# Editing an antibody against a Brachyspira HMA domain

The target is an HMA domain-containing protein from Brachyspira, possibly just one domain of it.

Target sequence: MKNVTIKIKGMGCQNCVKAVTEELSALDGVSKVNVSLENACAEVEYDESKVSTDKMLDTIKELEYEPSL

The site runs from strand residue K9 through the G10–C13 loop into a helix bearing Q14, N15, C16, K18, A19, E22 and E23. Nearby lie L37, E38, Y65 and E66.

The binder is an antibody Fv with a heavy chain (HC) and a light chain (LC), each numbered sequentially. Residues outside these chains belong to the target and carry no prefix.

Starting design: VH: QVQLQESGPGLVKPSETLSLTCTVSGYSISSPGIWGWIRQPPGKGLEWIGSIIDIEFIYYNPSLKTRVTISVDTSKNQFSLKLSSVTAADTAVYYCARYPNDYPDYYGLSPSELDIWGQGTMVTVSS VL: QSALTQPPSASGSPGQSVTISCTGTSSDVRYFDDVSWYQQHPGKAPKLMIYEDSKRPSGVPDRFSGSKSGNTASLTVSGLQAEDEADYYCSSVGHKNELVFGGGTKLTVL

Modelled complex:
């Protein structure tokens, strides 16, 4: 299990936080997701053999936010 | 105290561009926040036009997106609306506003400053 | 049309309670949260009465209360007074940063 912090710009509401949380949590290999609107980030615990950070970034981009590592 | 004031022409001819400016006082528009334009046709409900998040991210109502431009001028502490190719259906009261979010202490604002609207300006589209 | 559905009207007598509903899309209750309620008197800008489903800004009387269950939010005005006669709008900010308003409810004080 590894941990990553993903910076996320463009989240303006709690429904944005819910969307990021739900979509990242739905990825096979993600075990914990903690999204902070105040800190503009997501903290993710994941199995690196099942999911990549690139997949997480793509997931957030599909929600029309701007993620980075 | 935070105040918003709309300004711009009250009469616009069909097919021309509606242009409005919102002047913000008592708070820096460069600070984190959500700023937007809402309109209300006479006798009808509120319709969101678009929003600016943290001066960088602009989101538009999909039904207006092809005709709408929202911009920010941080040196004047203003944000603006342009709506092109107007018709009589664009006749409305136009409001600028700062929206609530779930973080009353996030931007150093008091709870009474979570949601601030301008007085609104009537724009009539008429020949 | 609107993603938030409100009854077009509601009424009550002075001193009674009136509840106005606001129903979001029934297929995805995960993203119907942070509901706000606005009061609008004729010729005036909307005024925030409730935010984050149930919180009141400073200066809003506690006879205004909000709640949410599933995809339905409710505004209750207790101890109804003549000045409560106004239009009431619910709103939510969707996950694509879209501000959505209900169609509005005209509250009449009889």
């Amino acid at each position: 299990m590894k941990n990553v912090t993903i910076k996320i710009k463009g989240m303006g509401c709690q429904n944005c936080v819910k969307a990021v949380t739900e979509e990242l949590s739905a990825l096979d290999g993600v075990s914990k997701v903690n999204v902070s609107l105040e800190n503009a980030c997501a903290e993710v615990e994941y199995d690196e053999s099942k999911v990549s950070t690139d997949k997480m970034l793509d997931t957030i981009k599909e929600l029309e936010y701007e993620p980075s590592l | 105290q935070v105040q918003l004031q709309e300004s711009g022409p009250g009469l616009v001819k069909p097919s021309e561009t509606l242009s409005l400016t919102c002047t913000v006082s008592g708070y820096s528009i460069s600070s984190p926040g959500i700023w937007g334009w809402i309109r209300q046709p006479p006798g009808k409900g509120l319709e969101w036009i678009g929003s600016i998040i943290d001066i960088e991210f602009i989101y538009y109502n999909p039904s207006l997106k092809t005709r709408v431009t929202i911009s920010v001028d941080t040196s004047k502490n203003q944000f603006s609306l342009k709506l092109s190719s107007v018709t009589a259906a664009d006749t409305a009261v136009y409001y600028c506003a700062r929206y609530p979010n779930d973080y009353p202490d996030y931007y150093g604002l008091s709870p009474s400053e979570l949601d601030i609207w301008g007085q609104g300006t009537m724009v009539t589209v008429s020949s | 049309q609107s993603a938030l559905t409100q009854p077009p009207s509601a009424s009550g007598s002075p001193g009674q309670s009136v509840t106005i509903s606001c129903t979001g899309t029934s297929s995805d209750v995960r993203y119907f949260d942070d509901v706000s309620w606005y009061q609008q008197h004729p010729g005036k800008a909307p005024k925030l009465m409730i935010y984050e489903d149930s919180k009141r800004p400073s200066g809003v009387p506690d006879r205004f209360s909000g709640s949410k269950s599933g995809n339905t939010a409710s505004l209750t005005v207790s101890g109804l007074q003549a000045e409560d006669e106004a239009d009431y709008y619910c709103s939510s900010v969707g996950h694509k940063n879209e501000l959505v308003f209900g169609g509005g409810t005209k509250l009449t004080v009889l």

Binding was never measured; every structure and outcome here is computed. Each variant is made from and compared with the best design so far, called the reference.

## Variant 1

Q: Predicted gain, loss or no change from LC D33T?

A: No change, so the starting design remains the reference. In CDR-L1, LC D33 forms a salt bridge with K18 and a backbone hydrogen bond to N15; threonine only grazes both. The bridge seems dispensable, though a new one between LC K96 and E64 may compensate.

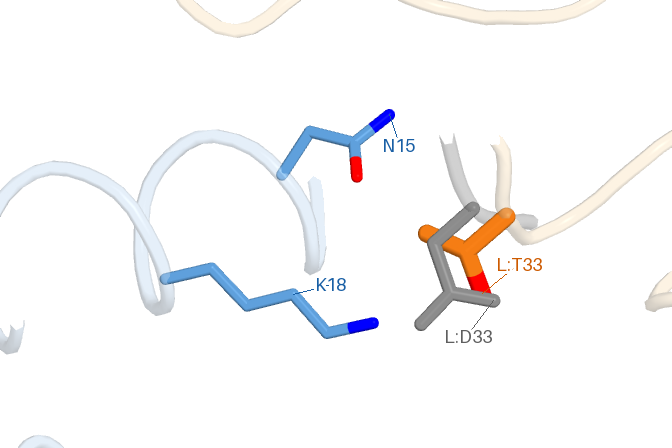
LC D33T beside N15 and K18, with the old side chain gray, the new one orange and target residues blue. Throughout, dashed lines are the polar contacts of just the one model drawn; the text follows the consensus of the predictions, so the two can differ.

## Variant 2

Q: Is HC P32R+I53L predicted to outperform the reference?

A: Yes, and it becomes the reference. In CDR-H1, arginine hydrogen-bonds to the E38 backbone, where proline made no steady contact. In CDR-H2, leucine packs against G10 and G12, which isoleucine only brushed. Glycines leave their backbone exposed to close packing, but either edit could account for the gain.

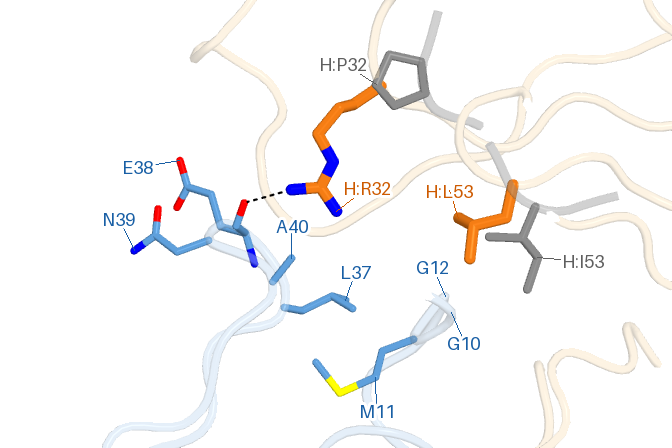
HC P32R+I53L with G10–G12 and L37–A40.

## Variant 3

Q: Is HC L53H + LC D34I expected to enhance or reduce affinity?

A: It is expected to reduce it sharply. HC L53 lay against the glycines and LC D34 against Q14, but the variant has no reliable modelled complex. Polar histidine may suit the first spot poorly, or greasy isoleucine the second.

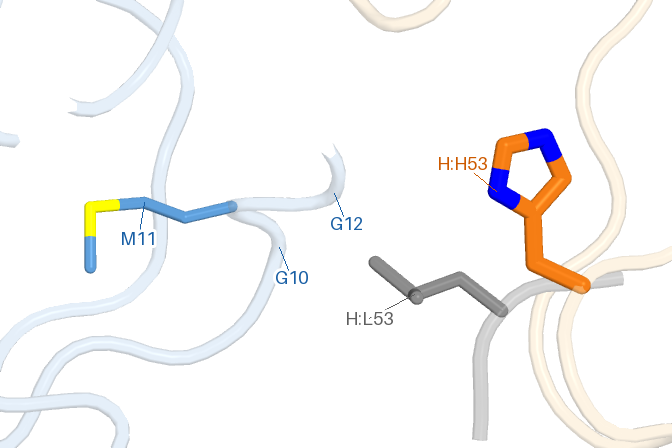
HC L53H with G10, M11 and G12.

## Variant 4

Q: Is HC D102S a weaker or stronger predicted partner for the target?

A: Much stronger, it appears, and it becomes the reference. This CDR-H3 aspartate rested against Q14 and L37; serine keeps the Q14 contact and adds a hydrogen bond to it. HC R32 also bonds to the M11 backbone, while HC Y59 lets go of G10. In this setting, a small neutral group may fit more easily than a charge.

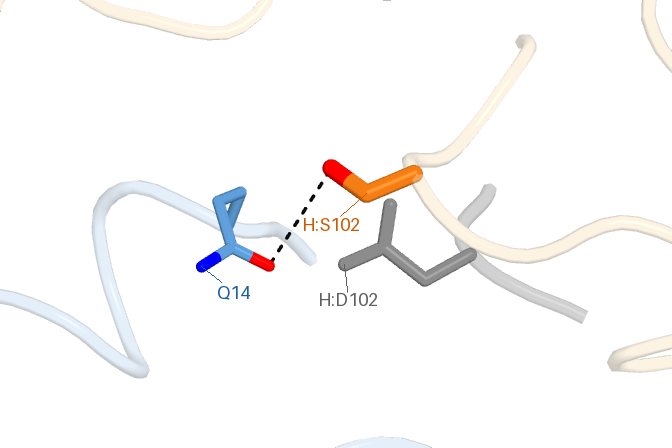
HC D102S beside Q14, with the old binder laid onto the new pose.

## Variant 5

Q: Would HC F57P+S102D + LC Y31S be predicted to bind better or worse?

A: Far worse, with no dependable pose. The edits remove the HC F57 ring from K9, G10 and E66, undo the serine beside Q14, and strip the LC Y31 ring from the helix. Proline could also distort CDR-H2, but the effects cannot be separated.

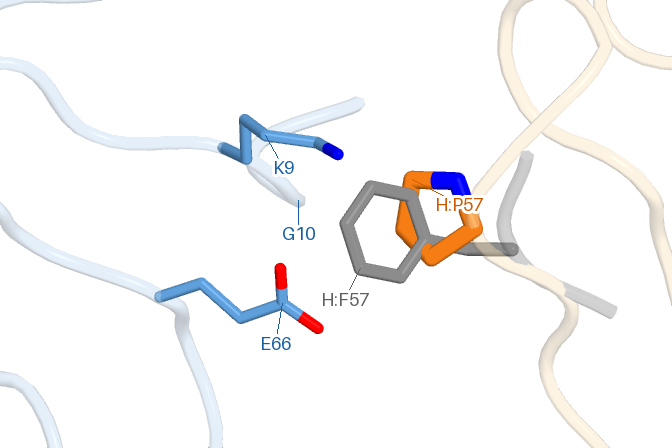
HC F57P with K9, G10 and E66.

## Variant 6

Q: Does LC Y31N+G94S bring a predicted gain, loss or no change?

A: No change. LC Y31 covered N15, K18 and A19 and hydrogen-bonded to E22, whereas asparagine just skims N15. LC 94, in CDR-L3, stays at the fringe of C13, N15 and C16. The tyrosine appears less essential than its contacts suggest.

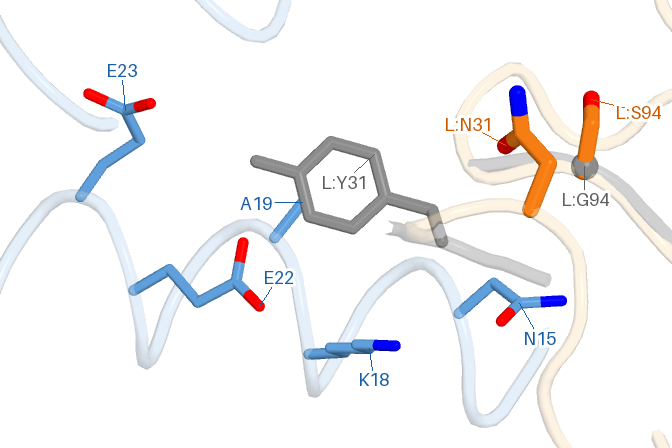
LC Y31N+G94S with N15, K18, A19, E22 and E23.

## Variant 7

Q: Should HC E56D + LC K96R outperform the reference in the prediction?

A: No, it underperforms badly. Shortening HC E56 loses its salt bridge with K9, though it also ends a close approach to the like-charged E66. LC R96 gains a bridge to E64, which lysine hardly reached. Losing the K9 pairing is a plausible cause, but neither edit is tested alone.

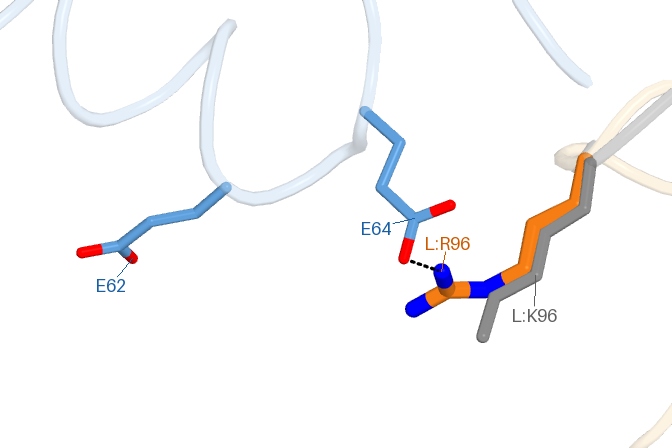
LC K96R with E62 and E64.

## Variant 8

Q: Is LC D33L expected to be affinity-enhancing or affinity-reducing?

A: Expected to be reducing. Leucine keeps the backbone bond to N15 and packs against Q14, N15 and K18, but loses the salt bridge; HC I34 also leaves G12. Since threonine was tolerated without that bridge, the likelier problem is a larger hydrophobic group among polar residues.

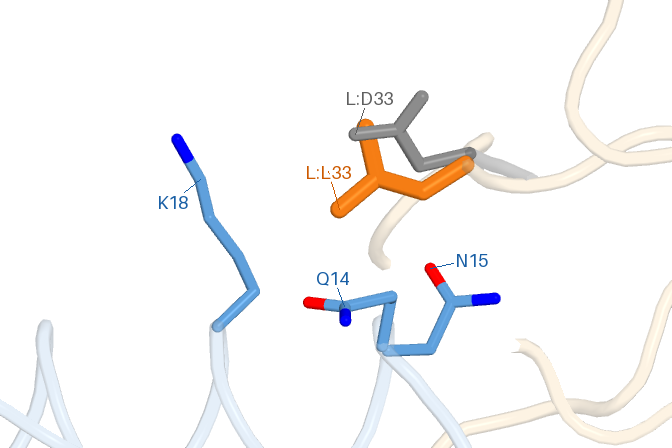
LC D33L with Q14, N15 and K18.

## Variant 9

Q: Is LC D33I+H95R modelled as a weaker or stronger partner?

A: Much weaker. Isoleucine meets Q14 and N15 but gives up the aspartate's hold on N15's hydrogen bond and on K18. Arginine retains the histidine's contacts with N15, A19 and Y65 and adds a bond to the L63 backbone. Hydrophobic bulk at LC 33 may again be costly, though arginine could share the blame.

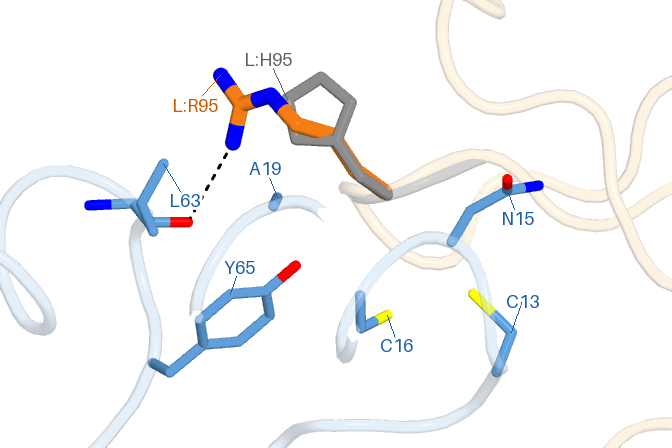
LC H95R with C13, N15, C16, A19, L63 and Y65.

## Variant 10

Q: Would LC F32L be expected to bind better or worse than the reference?

A: Far worse. Both side chains scarcely reach N15, so direct contacts do not explain it. HC R32 loses its M11 bond, but that happened harmlessly in variant 6. The ring may instead support the shape of CDR-L1.

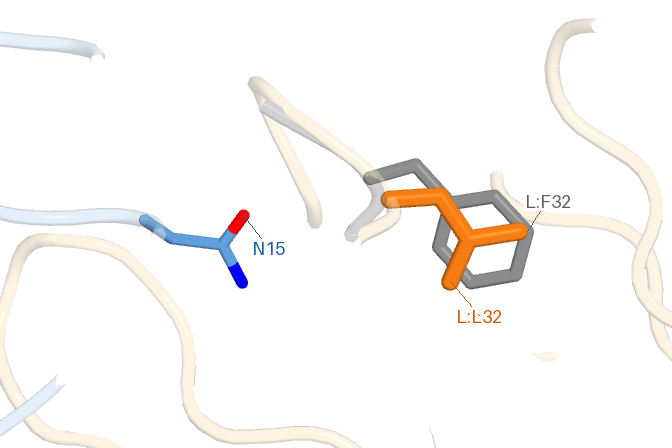
LC F32L beside N15.

## Variant 11

Q: Predicted gain, loss or no change from HC N101S+D115F + LC G94S?

A: A gain, making this the reference. HC S101 packs against G12, where asparagine had no steady contact. HC 115 stays off the target and LC 94 remains peripheral. Elsewhere, LC Y31 gains a bond to E23, while HC Y103 leaves L37 and LC R30 loses its E22 bridge. A small residue may fit the glycine loop better, but no edit is isolated.

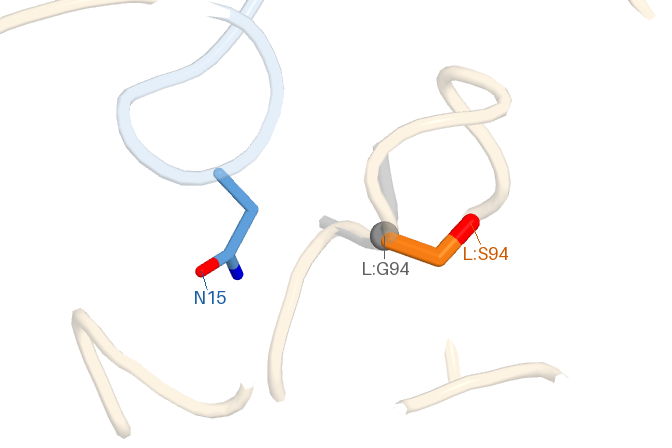
LC G94S beside N15.

## Variant 12

Q: Is HC L53M+Y59R + LC F32L predicted to outperform the reference?

A: No, it falls far behind and has no trustworthy pose. The edits disturb both HC L53's packing on the glycines and HC Y59's bond to the G10 backbone. LC F32L, already damaging alone, could be sufficient explanation.

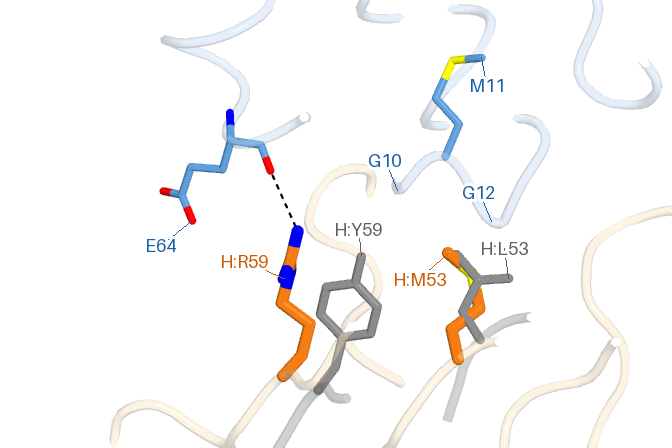
HC L53M+Y59R with G10, M11, G12 and E64.

## Variant 13

Q: Is HC L53G + LC Y31A+D33N expected to raise or lower affinity?

A: It is expected to lower it greatly, and the complex cannot be placed with confidence. Glycine removes the side chain covering G10 and G12, alanine removes the ring on the helix, and asparagine removes a charge. Earlier tolerance at LC 31 and 33 casts suspicion on HC L53G without proving it.

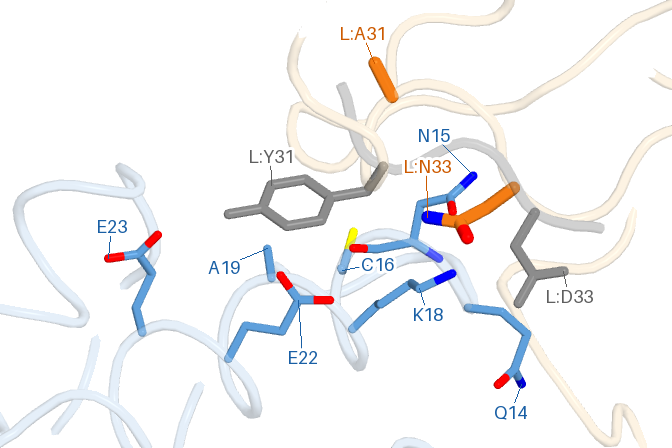
LC Y31A+D33N with Q14–C16, K18, A19, E22 and E23, the variant laid onto the earlier design's pose.

## Variant 14

Q: Is HC S102F + LC Y31W+D34E a weaker or stronger predicted partner?

A: Apparently neither. Phenylalanine packs against L37 and E38, whereas serine in this reference only brushes L37. Tryptophan covers the same helix face as tyrosine, bonding to E22 instead of E23, and glutamate stays against Q14. The added bulk seems to fit without net benefit.

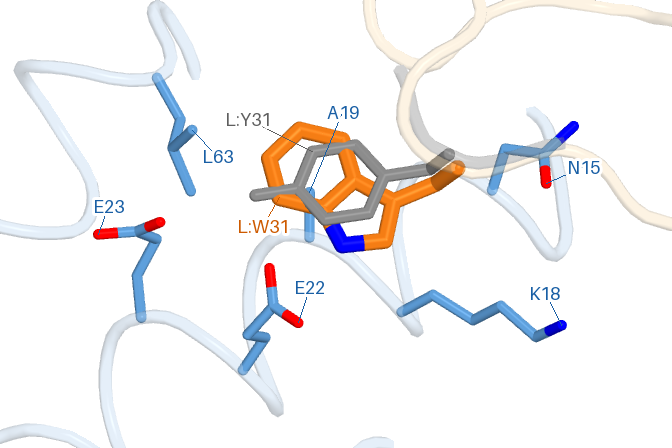
LC Y31W with N15, K18, A19, E22, E23 and L63.

## Variant 15

Q: Would LC Y31S be predicted to bind better or worse?

A: About the same. Serine loses the ring's packing and the E23 bond but keeps the backbone bond to N15. Neighbouring LC R30 picks up A19 and a salt bridge with E22, perhaps compensating. This edit alone is therefore unlikely to explain variant 5.

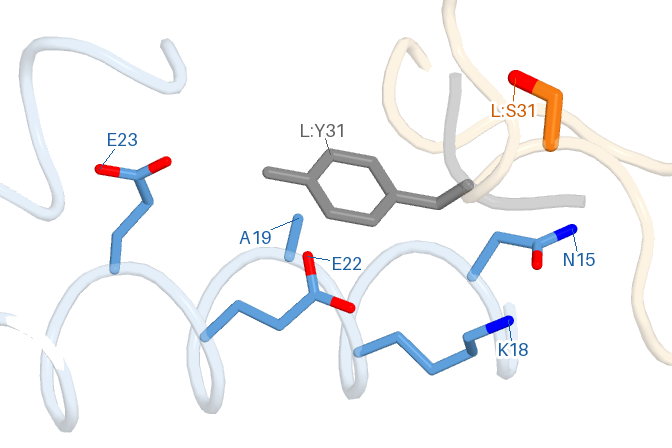
LC Y31S with N15, K18, A19, E22 and E23.

## Variant 16

Q: Is a gain, loss or no change predicted for HC R32Y+L53I+Y59F?

A: A loss. HC Y32 drops arginine's bond to the L37 backbone, HC I53 packs on G12 but no longer G10, and HC F59 lacks the hydroxyl that bonded to G10. The HC E56–K9 bridge also goes. Together these suggest a looser grip around the glycine loop.

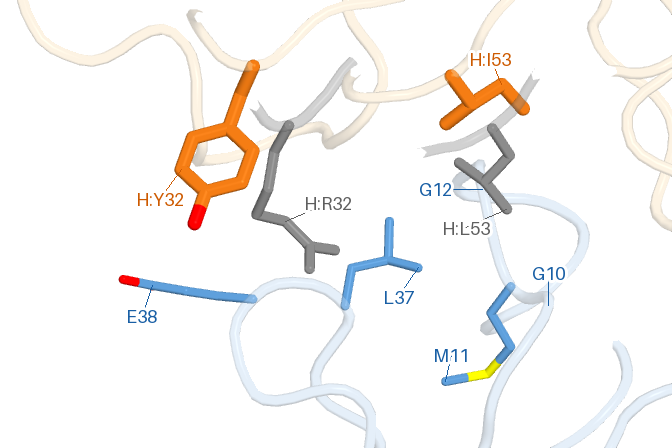
HC R32Y+L53I with G10, M11, G12, L37 and E38.

## Variant 17

Q: Does HC S102G + LC D34N+S94L outperform the reference in the prediction?

A: No, it does far worse. Glycine gains a backbone bond to Q14, asparagine still rests against Q14, and leucine remains marginal near C13 and N15. LC Y31 loses its N15 packing, but new contacts form elsewhere, so the contacts offer no clear explanation.

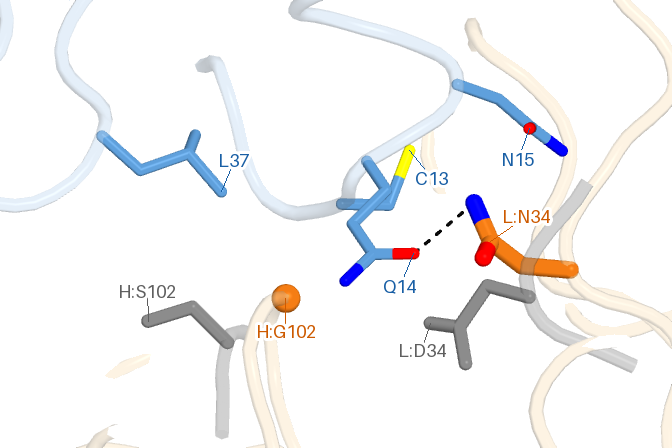
HC S102G + LC D34N with C13, Q14, N15 and L37.

## Variant 18

Q: Is HC S102D + LC D33T expected to be affinity-enhancing or affinity-reducing?

A: Expected to be neither. Aspartate bonds to Q14 and packs against L37, which serine only grazed. Threonine keeps the backbone bond to N15 and adds Q14 packing. Serine's large advantage in variant 4 thus seems to depend on its surroundings.

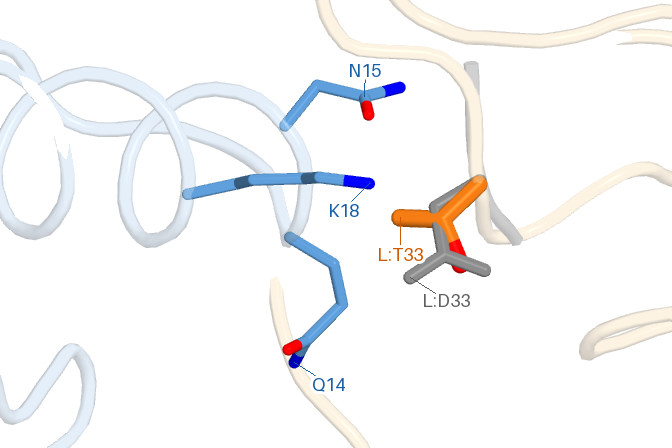
LC D33T with Q14, N15 and K18.

## The best design

Variant 11 is the best overall, carrying HC P32R+I53L+N101S+D102S+D115F + LC G94S. It is predicted to bind far better than the starting design, with a confidently modelled interface.

Final design: VH: QVQLQESGPGLVKPSETLSLTCTVSGYSISSRGIWGWIRQPPGKGLEWIGSILDIEFIYYNPSLKTRVTISVDTSKNQFSLKLSSVTAADTAVYYCARYPSSYPDYYGLSPSELFIWGQGTMVTVSS VL: QSALTQPPSASGSPGQSVTISCTGTSSDVRYFDDVSWYQQHPGKAPKLMIYEDSKRPSGVPDRFSGSKSGNTASLTVSGLQAEDEADYYCSSVSHKNELVFGGGTKLTVL

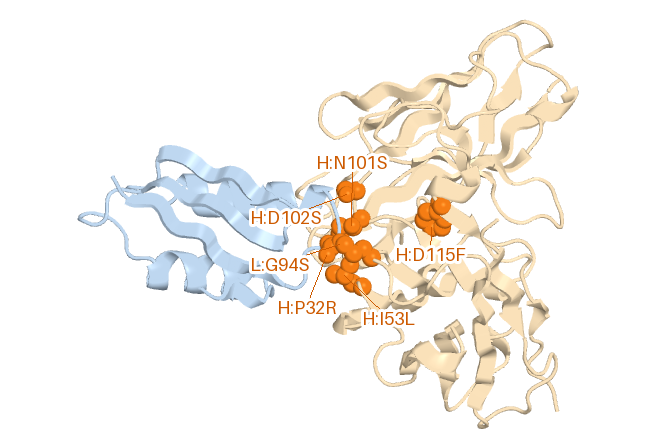
The whole final complex, with the target pale blue, the binder pale orange and side chains that differ from the start as orange spheres.

## What this target wants

The predictions favor close packing on the glycine loop, from HC I34, L53, F57 and a small residue at HC 101, with hydrogen bonds to its backbone from HC Y59 and LC N97. HC R32 adds a donor for the backbone near L37, and HC E56 has the reach to pair with K9. Every replacement of HC L53 fares worse, although always alongside other edits.

On the helix side, LC Y31, D33, S92 and V93 hydrogen-bond to N15, mostly through their backbones, which may explain why LC 31 accepts small and large side chains. LC H95 covers N15 and A19, LC R30 pairs with E23, and an acidic LC 34 rests against Q14. The predictions favor aspartate or threonine at LC 33, phenylalanine at LC 32 and, depending on context, serine at HC 102.

They argue against leucine at LC 32 or 33 and, less certainly, against isoleucine at LC 33, shortening HC E56, proline at HC 57 or removing the acid at LC 34. Extra contacts alone do not reliably improve predicted binding.